The target was a bacterial acyl-CoA-binding protein.

Target sequence: MDIHQQFEQAQEQLNTLTTRPNNDMLLSLYSLFKQASEGDCTGTRPSAFSMAKFAKFTAWEKQAGRSAEECMEEYIDLVKRLVN

Starting nanobody, numbered sequentially along the chain: QVQLQESGGGLVQAGGSLRLSCAASGRSVSDFANGWFRQAPGKEREFVATIWGSEGTTYYTDSVKGRFTISRDNAKNTVYLQMNSLKPDDTAVYYCAAEGLVPGPRRPGEPSAYWGQGTQVTVSS

Structure prediction before any mutation:
């Protein structure tokens, strides 16, 4: 099974969780997903009035320069740890 | 349910200091991006400072940088705003807020943030 299929499976597995992951894990998963799916963060930074969107954008920025495959691998690994 | 209770507001002379506290109940402050907002009479509520993540990443609006410090104490489930070198322009009702981090917008209309009741800060010349 190729990495793109594993990445899609990991997203489905994440939806099966009944316990909310902590904020650091949520920001990691979000930022890896965005970097893998859309590449480097190049959009307009949201207003800090939405603290959650601002934090997510900041996390995505920190992934800059990483390849999609690298981010997919890390995302898959993190999900495996959450669902193990 | 999350409840937020501010305290520490009051009247202070320009150049003075105040420390605001925001005690949270129901859930841990570590589950949120936490922050402070303020609203002067006749103006829109504006962002002041936020803190998030286990490392305590912070961000401040430009007008308070170097004067205000946001912090939190997870053991007391409390978020703080230390306000130094206060100016009359800092006069406002200060609100603490807690906003959940979620993967996506699955629940339109669900409250995305919790707010305290507000505490008045008045800075006189």
């Amino acid at each position: 099974m190729d990495i793109h299929q594993q990445f899609e499976q990991a997203q489905e597995q994440l939806n099966t969780l009944t316990t909310r992951p902590n904020n650091d894990m949520l920001l990691s998963l979000y930022s890896l997903f965005k970097q893998a799916s859309e590449g480097d963060c190049t959009g307009t930074r949201p207003s800090a009035f939405s603290m959650a969107k601002f934090a997510k954008f900041t996390a995505w920025e920190k992934q800059a320069g990483r390849s999609a495959e690298e981010c997919m691998e890390e995302y898959i690994d993190l999900v495996k740890r959450l669902v193990n | 349910q999350v409840q937020l209770q501010e305290s520490g507001g009051g009247l202070v002379q320009a150049g003075g200091s105040l420390r605001l506290s925001c005690a949270a109940s129901g859930r841990s402050v570590s589950d949120f991006a936490n922050g402070w907002f303020r609203q002067a009479p006749g103006k829109e509520r504006e962002f002041v400072a936020t803190i998030w993540g286990s490392e305590g990443t912070t961000y401040y609006t430009d007008s308070v940088k170097g004067r205000f410090t946001i912090s939190r104490d997870n053991a007391k489930n409390t978020v703080y705003l230390q306000m130094n070198s206060l100016k009359p322009d800092d006069t406002a009702v200060y609100y603490c807020a807690a906003e959940g981090l979620v993967p996506g917008p699955r629940r339109p209309g669900e409250p995305s943030a919790y707010w305290g009741q507000g505490t008045q800060v008045t800075v006189s010349s």

All structures and binding outcomes here were computed, not measured.

## Step 1: Arg27Pro and Tyr59Arg

The predicted verdict on Arg27Pro with Tyr59Arg was much weaker binding than the starting design, which remained the reference. Arg27 in CDR1 had sat near a like charge, the target's Arg20, while Tyr59 in CDR2 had packed against the target's Ala48 and Phe54. The variant could not be placed reliably on the target. Losing the aromatic ring or constraining CDR1 with proline may have outweighed any relief of repulsion.

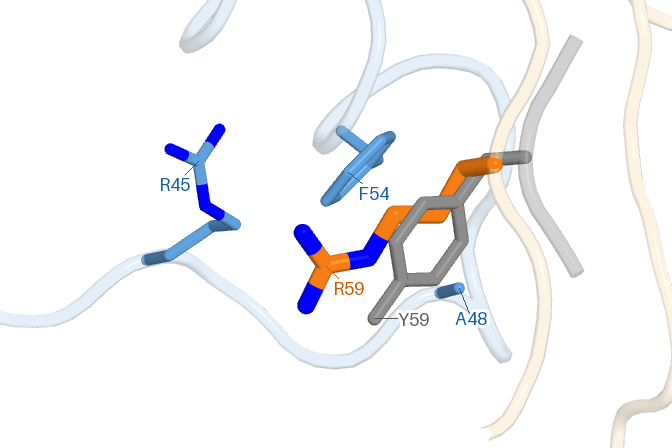
Tyr59Arg near target Arg45, Ala48 and Phe54, with the old side chain gray, the new one orange and the target's residues blue. Here and below, any dashes link polar atoms that lie close in one sampled model; the text counts only contacts that most of the models share.

## Step 2: Phe32Leu and Gly35Ile

The Phe32Leu and Gly35Ile variant was predicted to bind far less strongly than the reference. Phe32 and Gly35, both in CDR1, had only grazed the target's Asn23 and Met51, respectively. No dependable complex emerged. Such light contacts did not explain the loss, although a branched side chain may not have fitted where glycine had been.

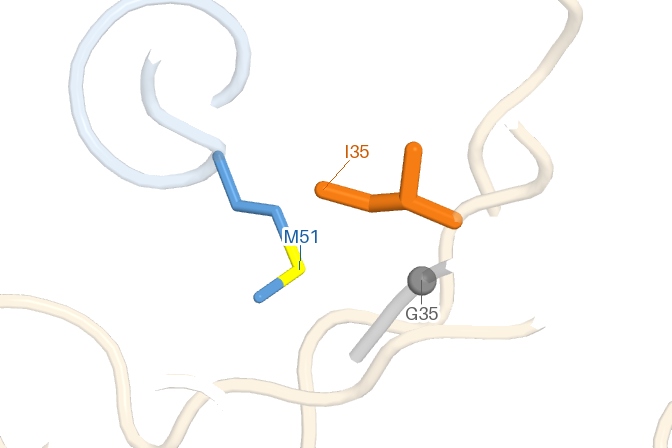
Gly35Ile beside target Met51.

## Step 3: Asn34Tyr and Leu101Ala

Together, Asn34Tyr and Leu101Ala were predicted to reduce affinity sharply. Asn34 in CDR1 had been marginal to the target's Met51, but Leu101 in CDR3 had rested against the target's Asn23, Leu27 and Ala52. The variant's binding mode was uncertain. Alanine probably could not fill leucine's space, though the bulky tyrosine may also have interfered.

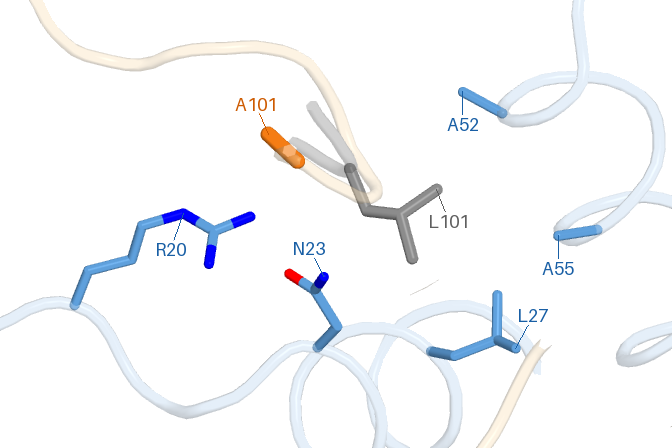
Leu101Ala among target Arg20, Asn23, Leu27, Ala52 and Ala55.

## Step 4: Tyr59Phe and Pro103Gly

Computationally, the binder carrying Tyr59Phe and Pro103Gly bound comparably to the reference, and neither substitution was kept. Phe59 preserved the packing on the target's Ala48 and Phe54, suggesting that the hydroxyl was dispensable. In CDR3, Pro103 had only brushed the target's Lys56, and glycine made no consistent contact.

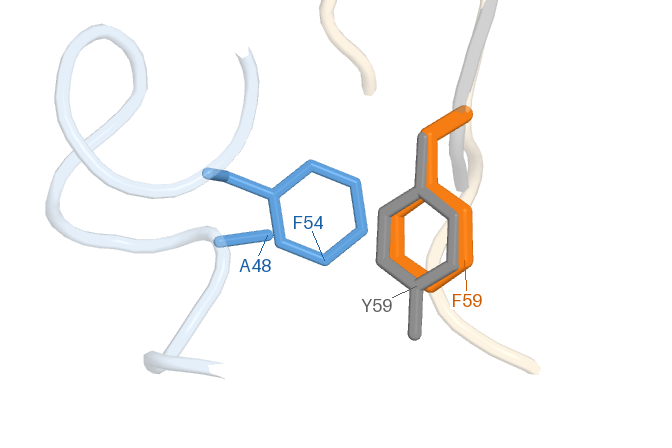
Tyr59Phe beside target Ala48 and Phe54.

## Step 5: Gly53Tyr and Gly104Asp

The Gly53Tyr and Gly104Asp form performed far worse than the reference in the prediction. Gly53 in CDR2 had skimmed the target's Asp24, whereas tyrosine packed on the target's Asn23, and the binder's Ser30 lost its backbone hydrogen bond to that residue. Position 104 in CDR3 had no lasting contact before or after. The binder's Leu101 gained packing on the target's Leu26 and Lys56, but the new ring may have disturbed the fit around Asn23.

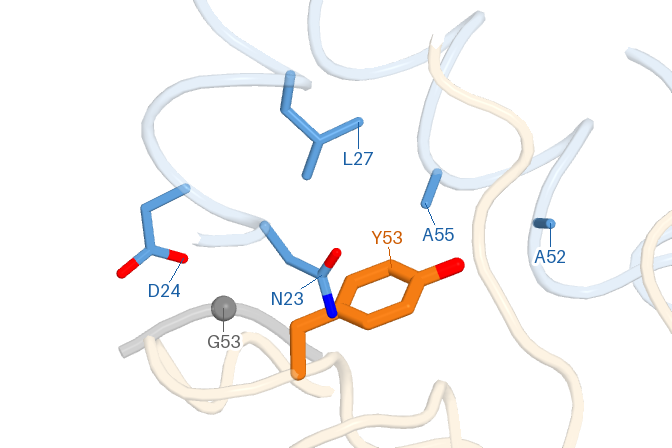
Gly53Tyr near target Asn23, Asp24, Leu27, Ala52 and Ala55.

## Step 6: Asp31Ala and Ser54Gly

Asp31Ala with Ser54Gly led to a large predicted affinity loss. Asp31 in CDR1 had made a backbone hydrogen bond to the target's Asn23, which alanine only grazed. Ser54 in CDR2 had bonded to the target's Asp24 through both backbone and side chain, and glycine kept only the backbone bond. The binder's Pro103 gained packing on the target's Leu26, apparently too little to offset the polar losses.

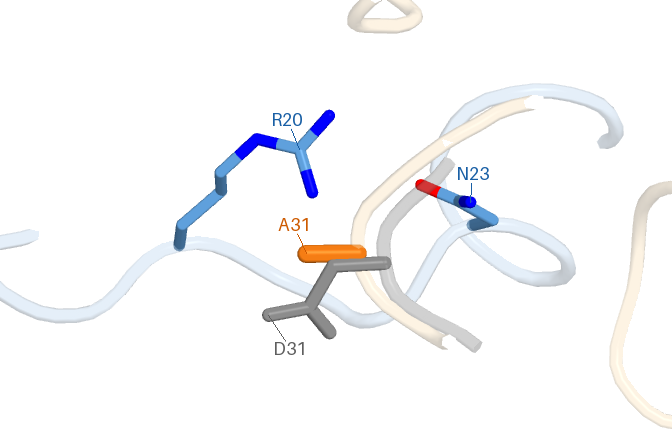
Asp31Ala near target Arg20 and Asn23.

## Step 7: Ser54Ile and Leu101Gln

For Ser54Ile with Leu101Gln, the computed verdict was greatly reduced binding. Isoleucine removed the hydroxyl that had bonded to the target's Asp24, and glutamine put a polar amide where leucine had met the target's Leu27 and Ala52. No trustworthy complex was obtained, and either mismatch could have been responsible.

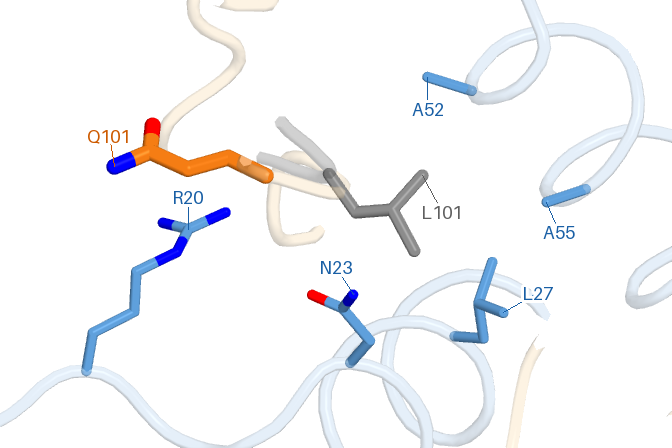
Leu101Gln among target Arg20, Asn23, Leu27, Ala52 and Ala55.

## Step 8: Phe32Leu and Asn34Gln

The variant with Phe32Leu and Asn34Gln was expected to bind much less strongly. Both original residues had made only glancing contact, with the target's Asn23 and Met51 respectively, yet the variant had no well-defined placement. They may have supported the shape of CDR1 more than the interface itself.

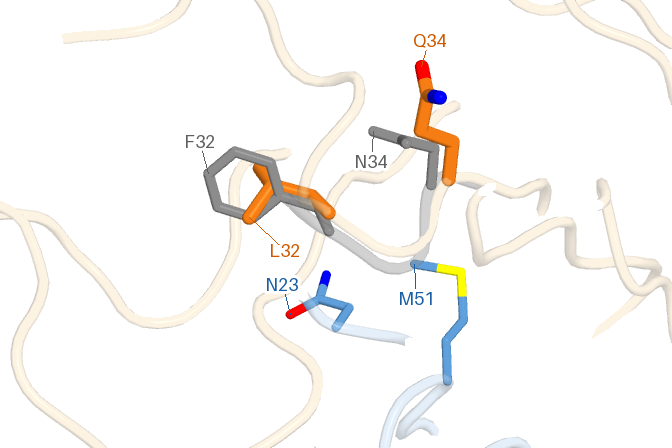
Phe32Leu and Asn34Gln near target Asn23 and Met51.

## Step 9: Ser30Asp and Asp31Leu

In the modelled complex, Ser30Asp with Asp31Leu was an affinity-reducing change. Both CDR1 positions kept their backbone hydrogen bonds to the target's Asn23, and the binder's Glu99 gained a hydrogen bond to the target's Ser50. These contacts did not account for the decline.

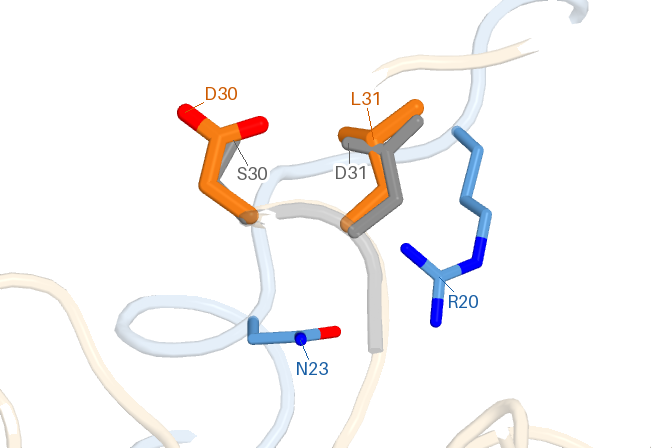
Ser30Asp and Asp31Leu near target Arg20 and Asn23.

## Step 10: Gly35Val and Ser54His

Computationally, the binder carrying Gly35Val and Ser54His compared very unfavorably with the reference, and its position on the target was unresolved. Valine added bulk near the target's Met51, while histidine replaced the small hydroxyl bonded to the target's Asp24. As in steps 2 and 7, crowding at either position was plausible.

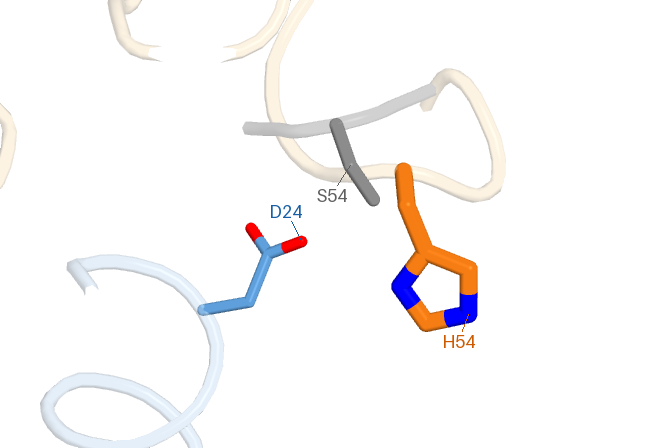
Ser54His beside target Asp24.

## Step 11: Asp31Ser and Phe32Ile

Against the target, the Asp31Ser and Phe32Ile form was predicted to perform far worse than the reference. The original pair had lain by the target's Asn23, with Asp31 bonded through its backbone, but the variant yielded no credible arrangement. An aliphatic residue at 32 had again accompanied a large loss, hinting that CDR1 relied on the ring.

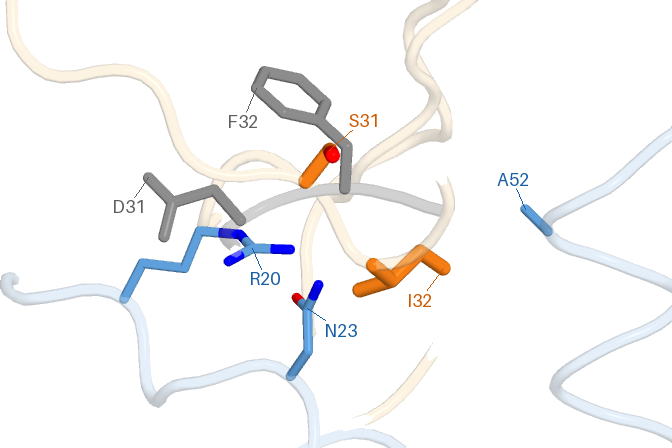
Asp31Ser and Phe32Ile near target Arg20, Asn23 and Ala52, with the variant laid onto the reference's pose.

## Step 12: Ser30Gln and Leu101Glu

Ser30Gln with Leu101Glu brought a steep loss of predicted affinity. Ser30 had bonded to the target's Asn23 through its backbone, and Leu101 had covered the target's Leu27 and Ala52. The complex could not be modelled with confidence. Burying a carboxylate on that nonpolar patch was likely costly, though the glutamine's share was unknown.

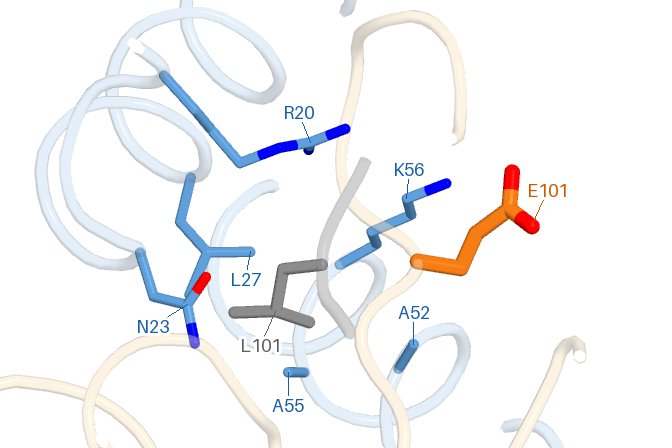
Leu101Glu among target Arg20, Asn23, Leu27, Ala52, Ala55 and Lys56.

## Step 13: Gly100Leu and Gly104Phe

The predicted verdict on Gly100Leu with Gly104Phe was greatly improved binding, and this variant became the reference. Position 100 in CDR3 only skimmed the target's Arg20 and Ala52, as before. Position 104, previously without a stable contact, now packed on the target's Leu14, Leu17, Arg20, Pro21 and Leu26 and made a backbone hydrogen bond to Arg20. The binder's Asp31 gained a salt bridge with Arg20, and framework Phe47 gained packing on the target's Phe49.

The ring appeared to fill a largely hydrophobic site that neither glycine nor aspartate had engaged. Neither substitution was tested alone, however, and replacing two glycines may also have stiffened CDR3.

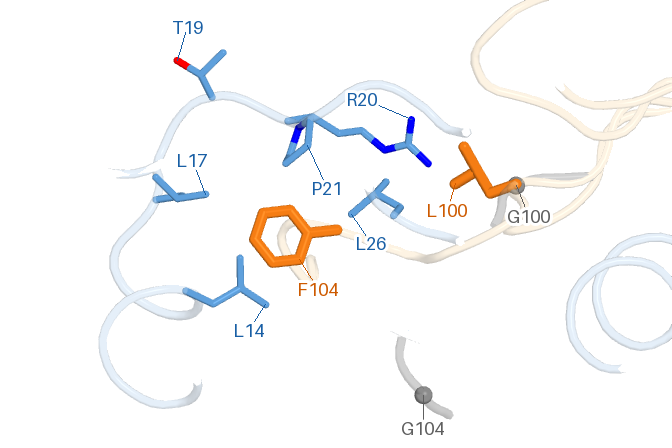
Gly100Leu and Gly104Phe near target Leu14, Leu17, Thr19, Arg20, Pro21 and Leu26, with the old binder laid onto the new pose.

## Step 14: Glu99Asp and Pro105Glu

The Glu99Asp and Pro105Glu variant was predicted to bind less strongly than the new reference. In CDR3, Asp99 kept glutamate's hydrogen bonds to the backbone of the target's Met51 and Ala52. Pro105 had grazed the target's Arg20, whereas Glu105 bonded to the target's Tyr30. Backbone bonds formed elsewhere, but the binder's Val102 lost its hold on the target's Arg20 and Leu26, and Phe47 left the target's Phe49. Shortening the acid or removing the proline may have shifted the loop.

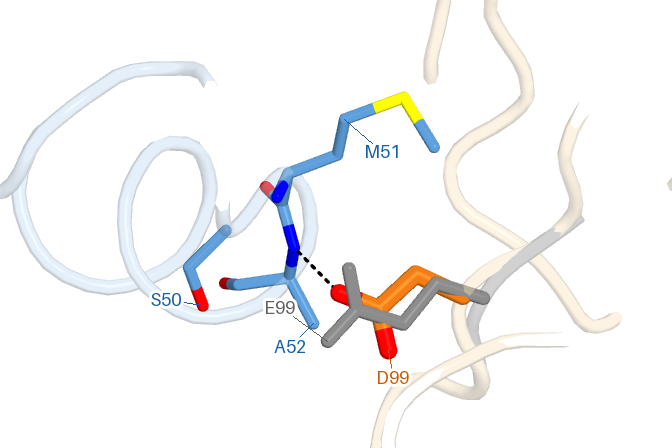
Glu99Asp beside target Ser50, Met51 and Ala52.

## Step 15: Gly53Tyr and Pro105Gln

Gly53Tyr with Pro105Gln was predicted to be affinity-reducing. Tyr53 now packed on the target's Asp24, and Gln105 bonded to the backbone of the target's Asn15 and Leu17. Despite these and other additions, the binder's Phe104 lost its backbone bond to the target's Arg20. Proline may have helped position that neighbor, although Tyr53 had also accompanied a loss in step 5.

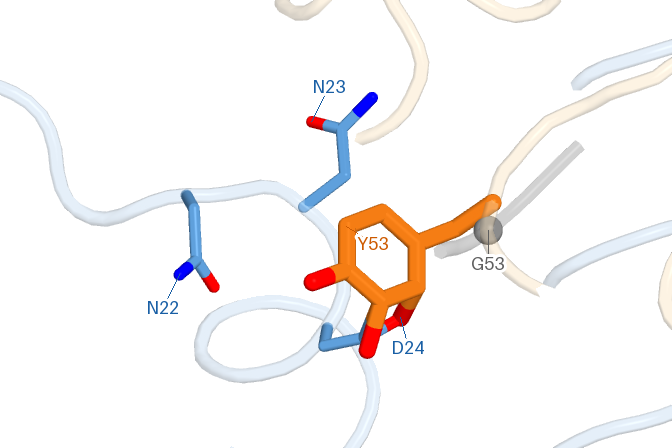
Gly53Tyr near target Asn22, Asn23 and Asp24.

## Step 16: Ala33Val and Pro111Lys

Computationally, the binder carrying Ala33Val and Pro111Lys compared favorably with the reference and replaced it. Val33 in CDR1 packed on the target's Met51, as alanine had, perhaps more snugly. Position 111 in CDR3 had no steady contact in either form. The binder's Phe32 and Leu101 gained backbone bonds to the target's Asn23 and Lys56, respectively. The Ser30 bond, the Asp31 salt bridge and Phe47's packing on the target's Phe49 disappeared, so the contacts gave no clear explanation.

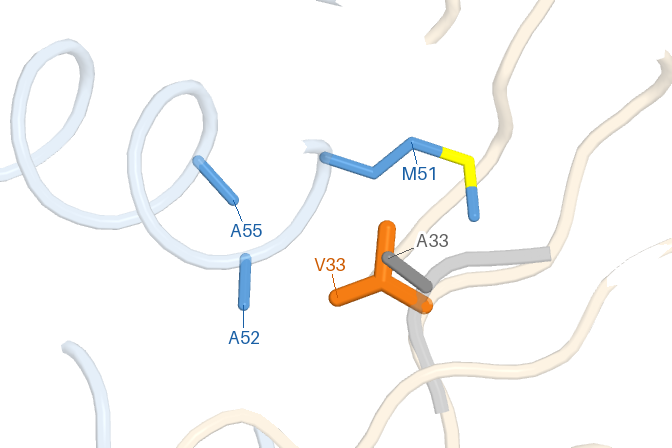
Ala33Val beside target Met51, Ala52 and Ala55.

## Step 17: Thr50Val and Val102Gln

The Thr50Val and Val102Gln form performed on a par with the reference in the prediction and was not kept. Val50 in CDR2, similar in shape to threonine, still packed on the target's Met51. Gln102 in CDR3 retained the backbone bond to the target's Arg20 but gave up packing on the target's Leu26, while the binder's Leu101 gained packing on the target's Lys56. Both positions seemed tolerant, unless their effects cancelled.

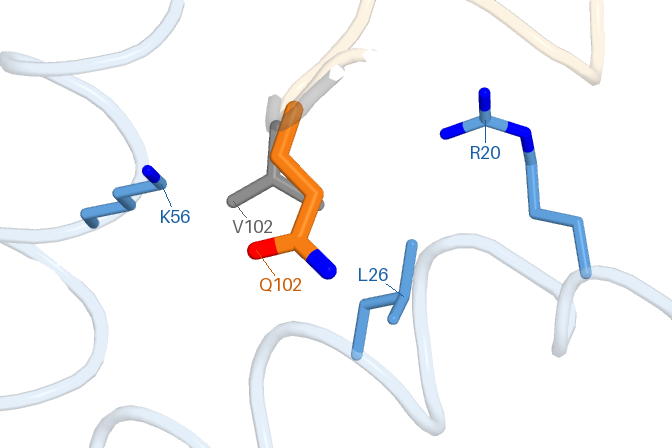
Val102Gln near target Arg20, Leu26 and Lys56.

## Step 18: Gly53His and Leu101Thr

Gly53His with Leu101Thr gave a large predicted affinity loss. His53 packed on the target's Asp24 and made a backbone bond to it. Thr101 still touched the target's Leu27 and Ala52, but traded packing on Asn23 for a hydrogen bond and lost Leu26 and the backbone bond to Lys56. The binder's Asp31 moved its backbone bond from the target's Asn23 to Arg20. The new polar contacts probably could not replace leucine's nonpolar surface, and bulk at 53 may have added strain.

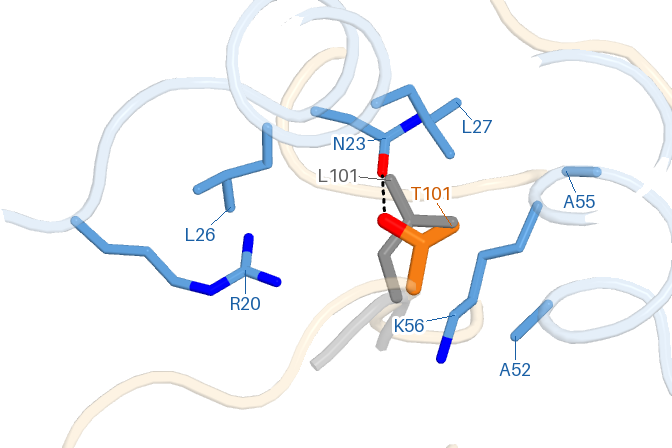
Leu101Thr among target Arg20, Asn23, Leu26, Leu27, Ala52, Ala55 and Lys56.

## Step 19: Pro103Arg and Ala113Leu

The computed verdict on Pro103Arg with Ala113Leu was improved binding, and both were kept. Arg103, like proline, only brushed the target's Arg20, and position 113, also in CDR3, made no persistent contact before or after. The binder's Phe104 regained packing on the target's Leu14 and lost it on Arg20. A small reseating of the loop was possible, but direct contacts did not explain the gain.

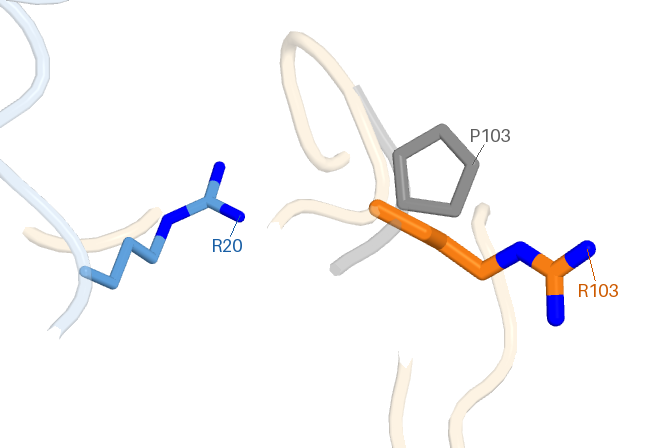
Pro103Arg near target Arg20.

## The resulting design

The step 19 variant was the best overall, with a confidently modelled interface and far better predicted binding than the start. It carried Ala33Val, Gly100Leu, Pro103Arg, Gly104Phe, Pro111Lys and Ala113Leu.

Final sequence: QVQLQESGGGLVQAGGSLRLSCAASGRSVSDFVNGWFRQAPGKEREFVATIWGSEGTTYYTDSVKGRFTISRDNAKNTVYLQMNSLKPDDTAVYYCAAELLVRFPRRPGEKSLYWGQGTQVTVSS

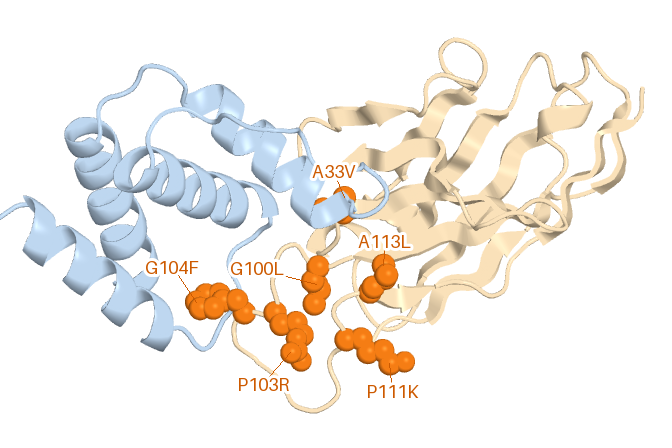
The whole final complex, with the target pale blue, the binder pale orange and the side chains that differ from the start as orange spheres.

## What the predictions favored

The predictions favored two hydrophobic anchors in CDR3: phenylalanine at 104, against the target's Leu14, Asn15, Leu17 and Pro21, and leucine at 101, against its Asn23, Leu27 and Ala52. Proline at 105 ended up packed on the target's Thr18 and Arg20.

The target's stretch from Ala48 to Thr58 was covered by the binder's aromatic Phe37, Phe47, Trp52 and Tyr59, of which only the last was varied and appeared to accept phenylalanine. Compact side chains suited the target's Met51: valine at 33 and threonine or valine at 50. The favored polar partners were serine at 54 for the target's Asp24 and glutamate at 99 for the backbone of its Met51 and Ala52. The binder's backbone bonded to the target's Asn23 from positions 31 and 32, and to its Arg20 from 102 and 104.

The predictions disfavored small or polar residues at 101, bulk at Gly35 or Gly53, arginine at 59, and the replacements tried for Ser30, Asp31, Phe32, Asn34, Ser54 and Pro105. Since substitutions always came in pairs, these preferences remained inferences. Extra hydrogen bonds often accompanied weaker predicted binding, so they were a poor reason to give up nonpolar packing.